# Designing a minibinder for a TfoX N-terminal domain

The target is a protein from Pseudomonadota that contains a TfoX N-terminal domain.

Target sequence: MAAADSFHEYVKELFAGVGPVQIKRMFGGAGGYADGVMFLLLGNETIHIKVDDALKLELREEGSGPFAWTPQGGPRAGETIDLGYWRLPDSALDDPDEAAIWGRKALAVARAKAAGRPKKPARARAVKQKSSATSKTTKKNKR

The binding site is built mainly from strands and loops. It includes the target's Phe27 and neighboring glycines, a loop running from Phe67 through Trp69 to Arg76, and a patch where Met38 and Tyr85 lie near the basic Lys50 and Arg117. The binder is a 73-residue miniprotein that meets this site with two helices.

Starting binder: QKNLSSFEKRLFSFLDIIFNTGYSLFEKLVNSAGDLSEETKEKLLESFLKIALEGMKDVMEDEFPLGEDDDEQ

Backbone model:
């Protein structure tokens, strides 16, 4: 618990060159957001950044790889599914200038994806939704 | 696969449940439609898998399912 709080503060400082980063905890990990757009996936002392196909090529050259889910059942059991976040290169972990370069690229990817999604009419969340900030959320397309 | 972190276990368990439950429900619906050819059923199930994976990534980014403050601080 104290280690997780220290890690999230380290992440905020590491990516300060991108701008203010907000941390939202879930599943024992967290998401890192800039202006309400998620561009970081934070695990147990791990940092992955949002990618598109072009950014994957750059990250592969740095020895990075995807944060991946292997379903345990169903029609895709045993397959490895890239969740769209790749590991921050090790060289950036103690170099805020390099981390900011990668972070800005990841944020640009995330913003482009968000801008391309259809916007739904504002719809009241069910009875309540506890969020860390009093955020007015726009919902992605859901059934 | 190596040992998964607590984060990975929780997230992947959630993804497993939603994906498999949704697929099972959709598969049952498709198989109950009496006028569909087997080729059409297969295309529908394949399309569901593609759409569901992209939708799950979007939901994960917009809002993780909310526990509360912390589940076990």
């Amino acid at each position: 618990m104290a280690a997780a709080d220290s890690f999230h503060e380290y992440v905020k400082e590491l990516f300060a060159g991108v701008g203010p980063v907000q941390i939202k905890r879930m599943f024992g990990g967290a998401g890192g957001y800039a202006d309400g757009v998620m561009f970081l996936l934070l695990g147990n002392e791990t940092i992955h950044i949002k990618v598109d196909d072009a950014l994957k090529l750059e990250l592969r050259e740095e020895g990075s790889g995807p944060f991946a889910w292997t379903p345990q059942g169903g029609p895709r059991a045993g397959e490895t599914i890239d969740l769209g976040y790749w590991r921050l290169p090790d060289s950036a972990l103690d170099d805020p200038d390099e981390a900011a370069i990668w972070g800005r690229k990841a944020l640009a990817v995330a913003r482009a994806k968000a801008a391309g999604r259809p916007k739904k009419p504002a719809r009241a969340r069910a009875v309540k939704q506890k969020s860390s900030a009093t955020s007015k959320t726009t919902k992605k397309n859901k059934r | 696969q190596k040992n998964l972190s607590s984060f990975e276990k929780r997230l992947f368990s959630f993804l497993d449940i939603i994906f498999n439950t949704g697929y099972s429900l959709f598969e049952k619906l498709v198989n109950s439609a009496g006028d569909l050819s087997e080729e059409t059923k297969e295309k529908l199930l394949e399309s569901f898998l593609k759409i569901a994976l992209e939708g799950m990534k979007d939901v994960m980014e917009d809002e993780f399912p909310l526990g509360e403050d912390d589940d076990e601080q």

All structures and outcomes here are computational predictions, and real binding may differ. Each variant is compared with its parent, the best design up to that point, and its substitutions are carried forward only if it ranks better.

## Helix 1 and the target's aromatic residues

F12G scores below the parent. Binder Phe12, in helix 1, packs against the target's Phe67, Ala68 and Trp69, whereas glycine only grazes Trp69. The lost nonpolar contact is a likely cause, although glycine also tends to destabilize helices.

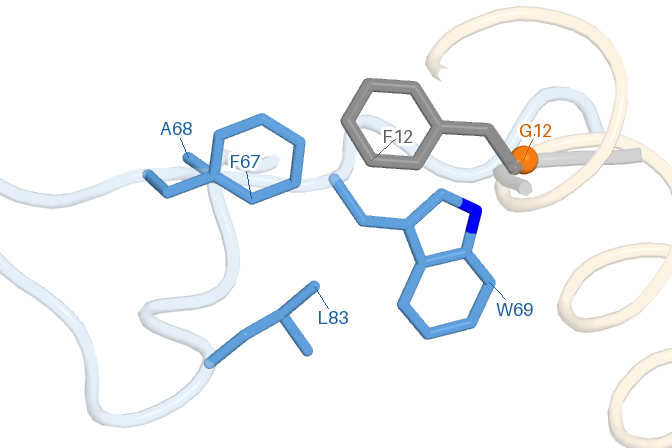
F12G near target Phe67, Ala68, Trp69 and Leu83, with the old side chain gray, the new one orange and target residues blue. Each close-up shows one of several predicted models, with close polar atoms joined by dashes; the discussion ignores those that don't recur across predictions.

R10L/D16Q is predicted to impair binding severely. In the parent's first helix, Arg10 lies against target Phe27, while Asp16 hydrogen-bonds to target Trp69 and the backbone of Gln72. The variant cannot be placed reliably on the target. Glutamine may be too long to preserve those bonds, but the two substitutions cannot be judged separately.

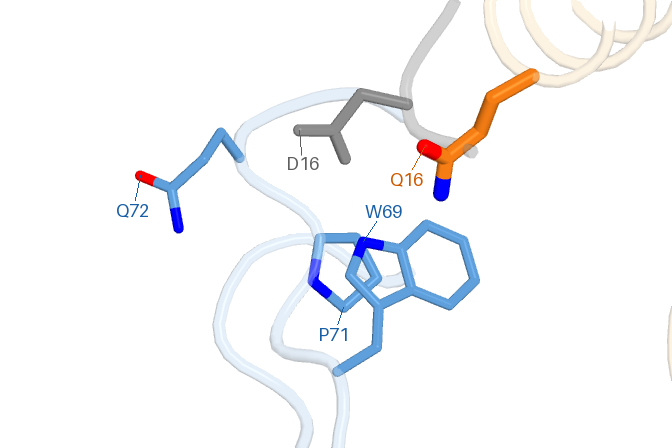
D16Q near target Trp69, Pro71 and Gln72, with the variant laid onto the parent's pose.

F7Q/R10E/L11F/E72D ranks worse. Binder Phe7 normally nestles among the target's Phe27, Gly28, Gly29, Leu41, Gly43 and Phe67; glutamine retains only Gly28. Binder Glu10 hardly reaches Phe27, and Phe11 keeps that contact but exchanges Phe67 for Gly28. Binder loop position 72 makes no lasting contact in either form. Thinner packing along helix 1 probably explains the decline.

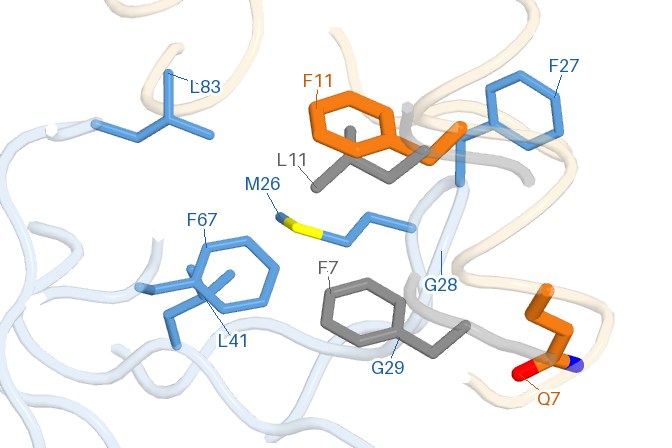
F7Q and L11F near target Phe27, Gly28, Gly29, Leu41 and Phe67.

## Contacts spanning both helices

D62S/L66A, in helix 2, is predicted to be harmless, but brings no gain. Serine gives up the salt bridge between binder Asp62 and target Arg117, and position 66 has no stable contact before or after. Elsewhere, binder Leu53 gains target Trp69, Phe64 leaves target Met26 and Met38, and Glu61 loses its backbone bond to target Tyr33. The salt bridge appears dispensable in this setting.

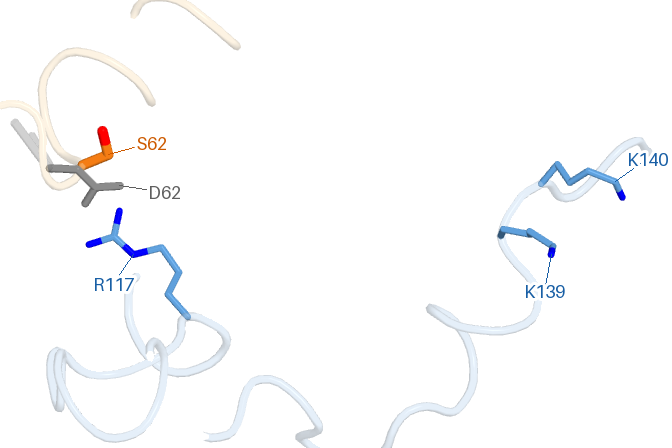
D62S with target Arg117, Lys139 and Lys140.

F7N/F64M is a much poorer predicted binder. It replaces both the Phe7 ring in helix 1 and the Phe64 ring in helix 2, which rests on target Met26 and Met38. No dependable pose emerges. Small, polar asparagine seems ill suited to the nonpolar surroundings of position 7, though it is not tested alone.

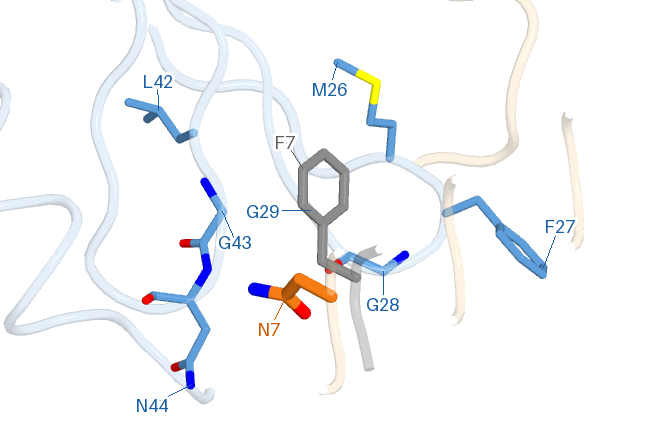
F7N near target Phe27, Gly28, Gly29 and Gly43.

F7T/F64I also scores far below the parent, with an uncertain pose. The same two rings give way to β-branched side chains, which cover less surface and are less flexible near the backbone. Either substitution could contribute, but every variant lacking Phe7 has lost ground.

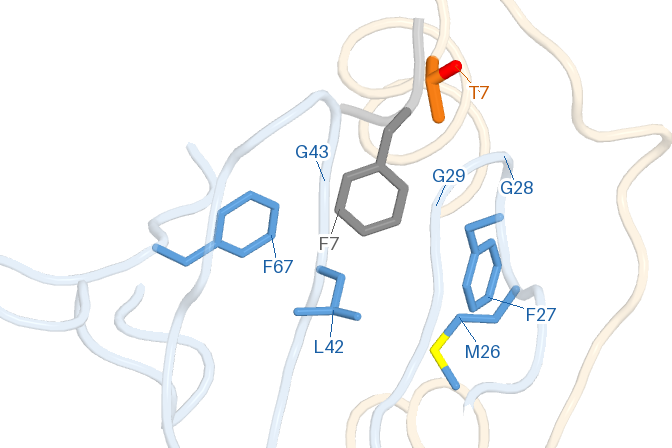
F7T near target Phe27, Gly28, Gly29 and Phe67.

L11K/F12L/F64M/L66K is predicted to be very harmful. Lysine brings a charge to where binder Leu11 packs against target Phe27 and Phe67, the rings at binder positions 12 and 64 disappear, and another lysine enters at the noncontacting position 66. Burying Lys11 could be costly, but without a trustworthy pose the cause remains open.

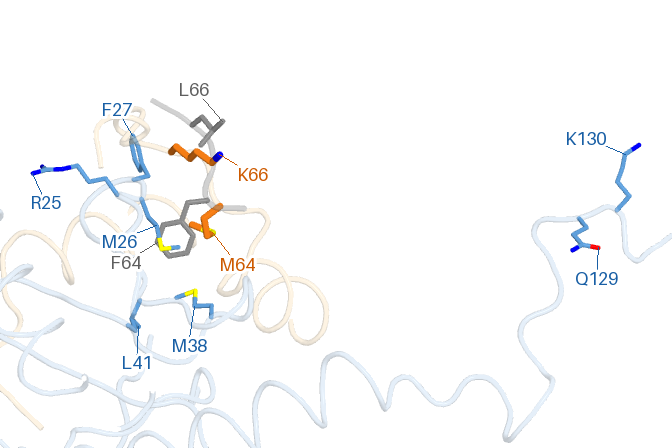
F64M and L66K near target Arg25, Met26, Phe27 and Met38.

## The binder's tail and the Phe67 region

E68I ranks level with the parent. This position lies in the binder's acidic C-terminal loop, or tail, and neither glutamate nor isoleucine holds a steady contact with the target. That may be why so large a change in chemistry matters so little.

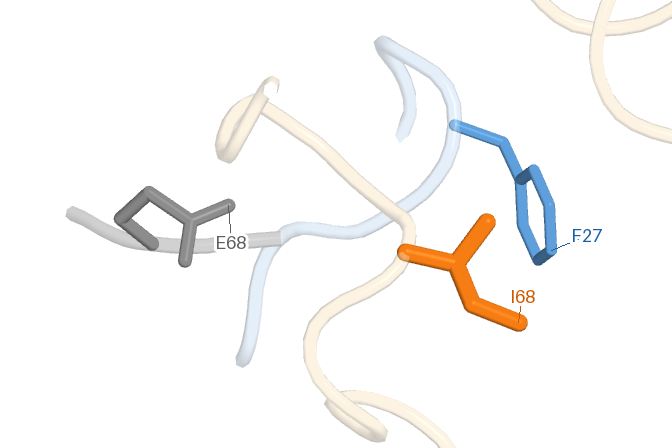
E68I and target Phe27, with the parent laid onto the variant's pose.

E8Y ranks far worse. Binder Glu8, in helix 1, packs against target Phe67, and with tyrosine the model finds no convincing placement. A rigid ring may crowd a spot that flexible glutamate fits, or the negative charge may matter; the contacts do not settle which.

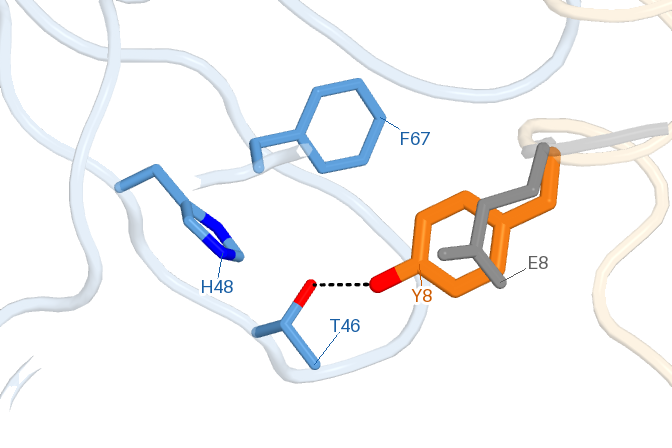
E8Y near target Thr46, His48 and Phe67.

F12M is a poorer predicted binder, and its pose is unresolved. Methionine remains hydrophobic but lacks the flat face that binder Phe12 presents to target Phe67, Ala68 and Trp69. Hydrophobicity alone therefore seems insufficient here.

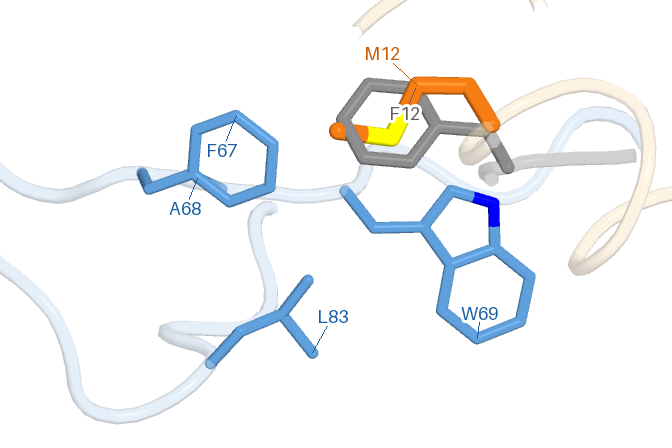
F12M near target Phe67, Ala68, Trp69 and Leu83.

F12Y scores below the parent too, again without a reliable pose. Tyrosine keeps the ring but adds a hydroxyl, which needs room and a hydrogen-bonding partner. Together with the glycine and methionine results, this suggests that phenylalanine's particular shape fits this parent best among those tried.

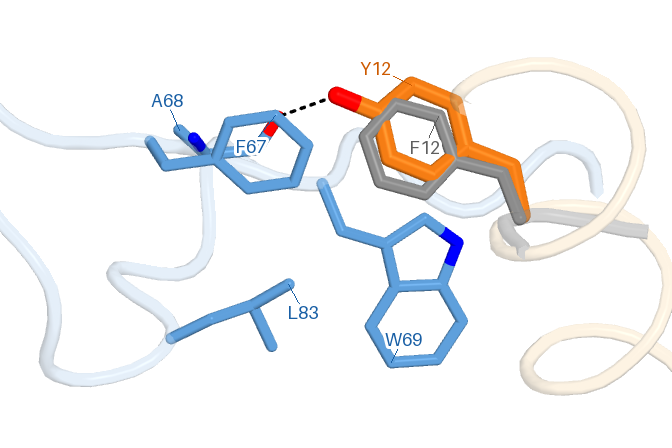
F12Y near target Phe67, Ala68, Trp69 and Leu83.

## Helix 2 and the target's strands

K57S/D69P is predicted to improve binding and becomes the parent. In helix 2, Ser57 keeps the packing against target Leu83 but loses lysine's hydrogen bond to the backbone of target Asp82. Binder tail position 69 has no persistent contact either way. Binder Leu53 now reaches target Trp69 and Arg76, and Met60 reaches Leu83, while Glu61 loses its backbone bond to target Tyr33. A shorter side chain may let the helix settle closer, or proline may restrain the tail; neither can claim the gain alone.

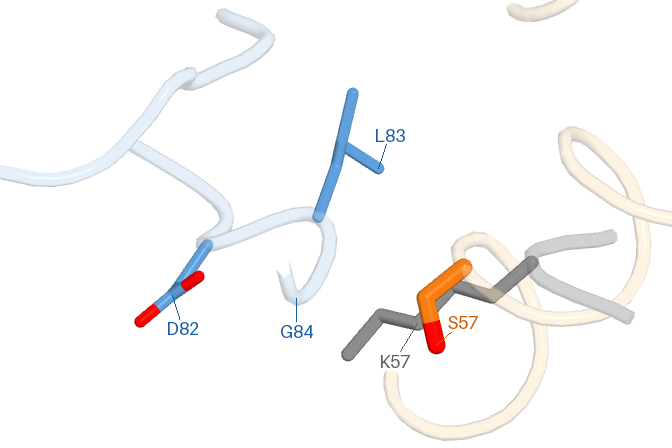
K57S beside target Asp82, Leu83 and Gly84.

P65A scores above this parent and is carried forward. Binder Pro65, late in helix 2, packs against target Lys24 and makes a backbone hydrogen bond to target Tyr33. Alanine forms backbone bonds to both. Binder Phe64 also gains a backbone bond to Tyr33, and Ser57 bonds to the backbone of target Leu83. Proline lacks an amide hydrogen, so replacing it plausibly lets the main chain pair more fully with the target's strands.

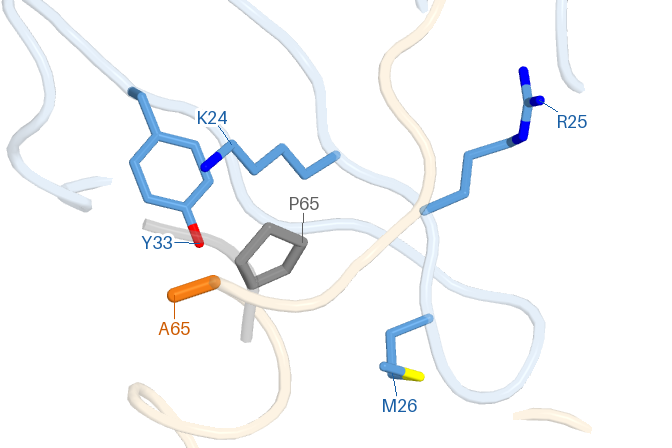
P65A near target Lys24, Arg25, Met26 and Tyr33.

R10M/L53I/F64Y/D70N is predicted to impair binding greatly. Binder Met10 still touches target Phe27, but Ile53 retains only Ile81, losing Trp69 and Arg76. In this parent, binder Phe64 sits among target Met26, Phe27, Ala30, Gly31, Met38 and Leu41; tyrosine keeps all of these and adds a bond to the Met26 backbone.

The tail now engages the target as well. Binder Asn70 preserves the backbone pairing with target Ile23, but loses aspartate's salt bridge to Arg25 and hydrogen bond to His8, despite relieving a like-charge approach to Asp5. Binder Phe7 also slips off target Phe27, and Ser57 loses its bond to Leu83. Any of these losses may contribute, and the added hydrogen bond does not rescue the variant.

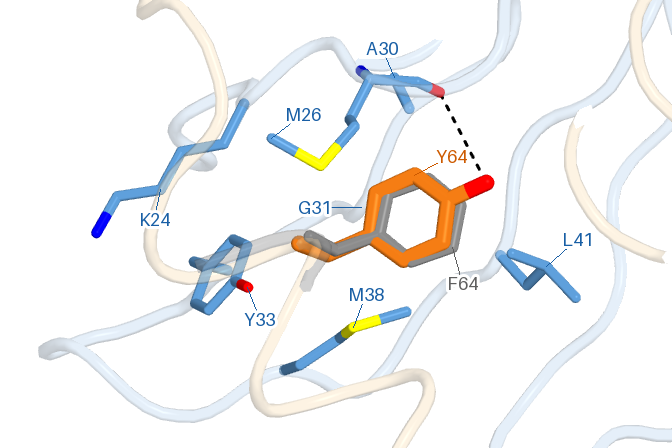
F64Y among target Met26, Ala30, Gly31, Tyr33, Met38 and Leu41.

N3H/L49S/L53A/F64M is a better predicted binder and takes over as parent. Position 3, in the binder's N-terminal loop, stays clear of the target. In helix 2, Ser49 keeps target Pro75 and adds a hydrogen bond to Arg76, while Ala53 only brushes Arg76 and Ile81. Met64 retains target Met26, Phe27, Ala30 and Met38, plus the backbone bond to Tyr33. Binder Phe19 gains packing on Arg76, and Glu63 on Met26.

Smaller side chains may make room for target Arg76, although no substitution is isolated. Since Met64 is accepted here, the earlier declines that included it may owe more to the accompanying changes in helix 1.

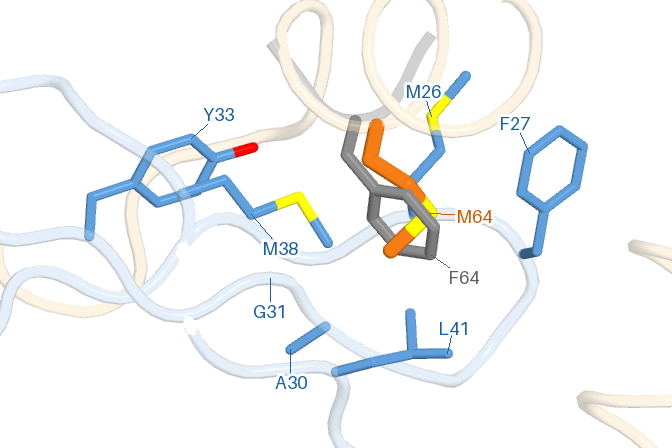
F64M among target Met26, Phe27, Ala30, Tyr33 and Met38.

## The rim of the interface and helix 1

S47R/E68I is predicted to be harmless, with no advantage over the parent. Binder position 47, in helix 2, has no steady target contact with either residue. Tail position 68 now pairs backbone to backbone with target Arg25, a bond that isoleucine makes just as glutamate does.

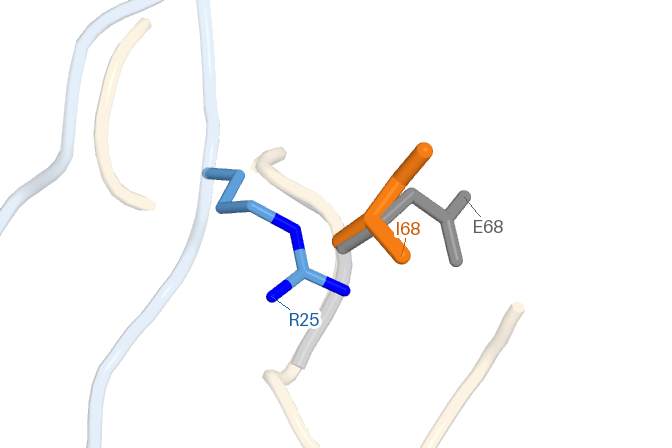
E68I beside target Arg25.

F12G, applied to this parent, scores about the same. As before, glycine abandons target Phe67 and Ala68 and scarcely meets Trp69, yet the earlier penalty is absent. The added contacts from helix 2 and the tail may make the complex less dependent on this ring. The parent keeps Phe12.

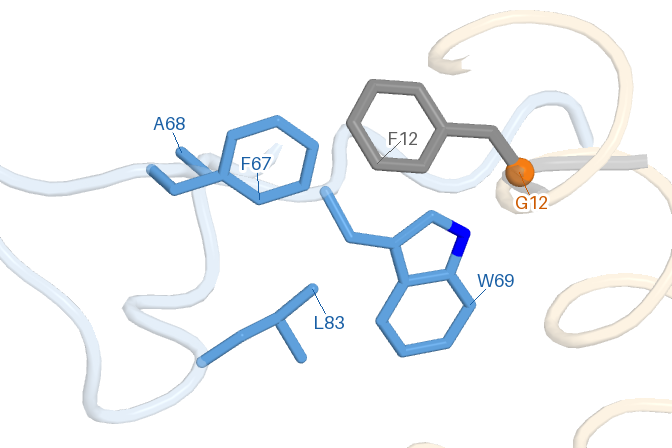
F12G near target Phe67, Ala68, Trp69 and Leu83.

K9R leaves the ranking essentially unchanged and is not adopted. It conserves the positive charge at a helix 1 position where neither side chain steadily touches the target.

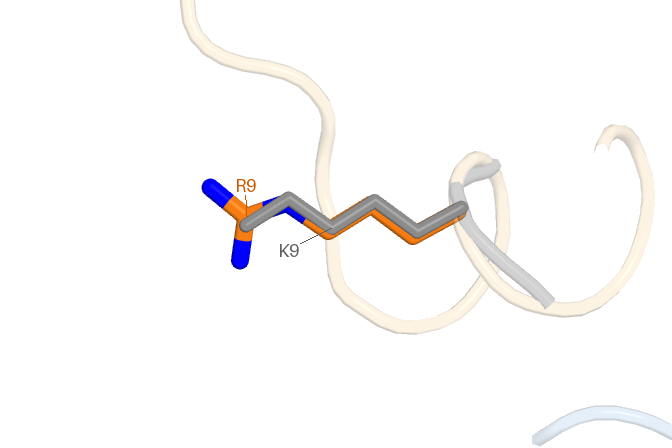
K9R, with no target residue close enough to be drawn.

## What the target asks of a binder

The best design carries N3H/L49S/L53A/K57S/F64M/P65A/D69P. It ranks far better than the starting binder, and its interface is predicted with confidence.

Final binder: QKHLSSFEKRLFSFLDIIFNTGYSLFEKLVNSAGDLSEETKEKLLESFSKIAAEGMSDVMEDEMALGEPDDEQ

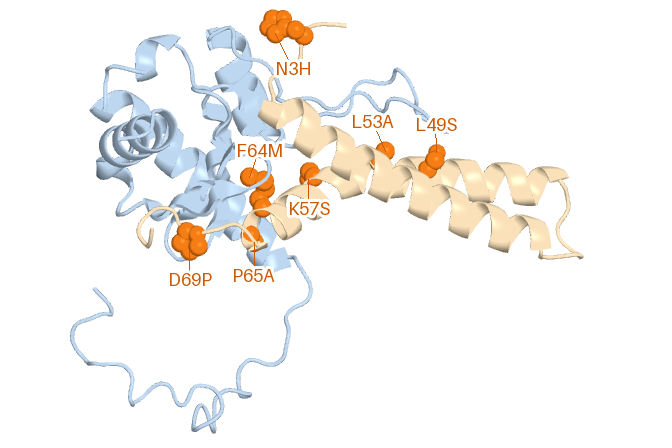
The final complex, with the target pale blue, the binder pale orange and side chains that differ from the start as orange spheres.

Along helix 1, the predictions favor a nonpolar face against the target's Phe27, Phe67 and Trp69. Binder Phe7 and Leu11 pack at one end, Leu15 and Phe19 continue the face, and Asp16 bonds to target Trp69 and Gln72. Phenylalanine is the safest choice at binder position 12, though it appears less essential once the interface is extended. Tyrosine at position 8 is best avoided, as are polar replacements at 7 and lysine at 11, although the latter changes were tested only in combinations.

Along helix 2, the favored combination has small residues at binder positions 49, 53 and 57, with Ser49 bonding to target Arg76. It keeps hydrophobic side chains at 56, 60 and 64, and Glu61 paired with target Lys50 and Tyr85. The clearest single gain comes from alanine in place of proline at binder position 65. From there into the tail, the predictions favor a backbone free to pair with the target's Tyr33 and Ile23 to Arg25, with binder Asp70 retained opposite Arg25.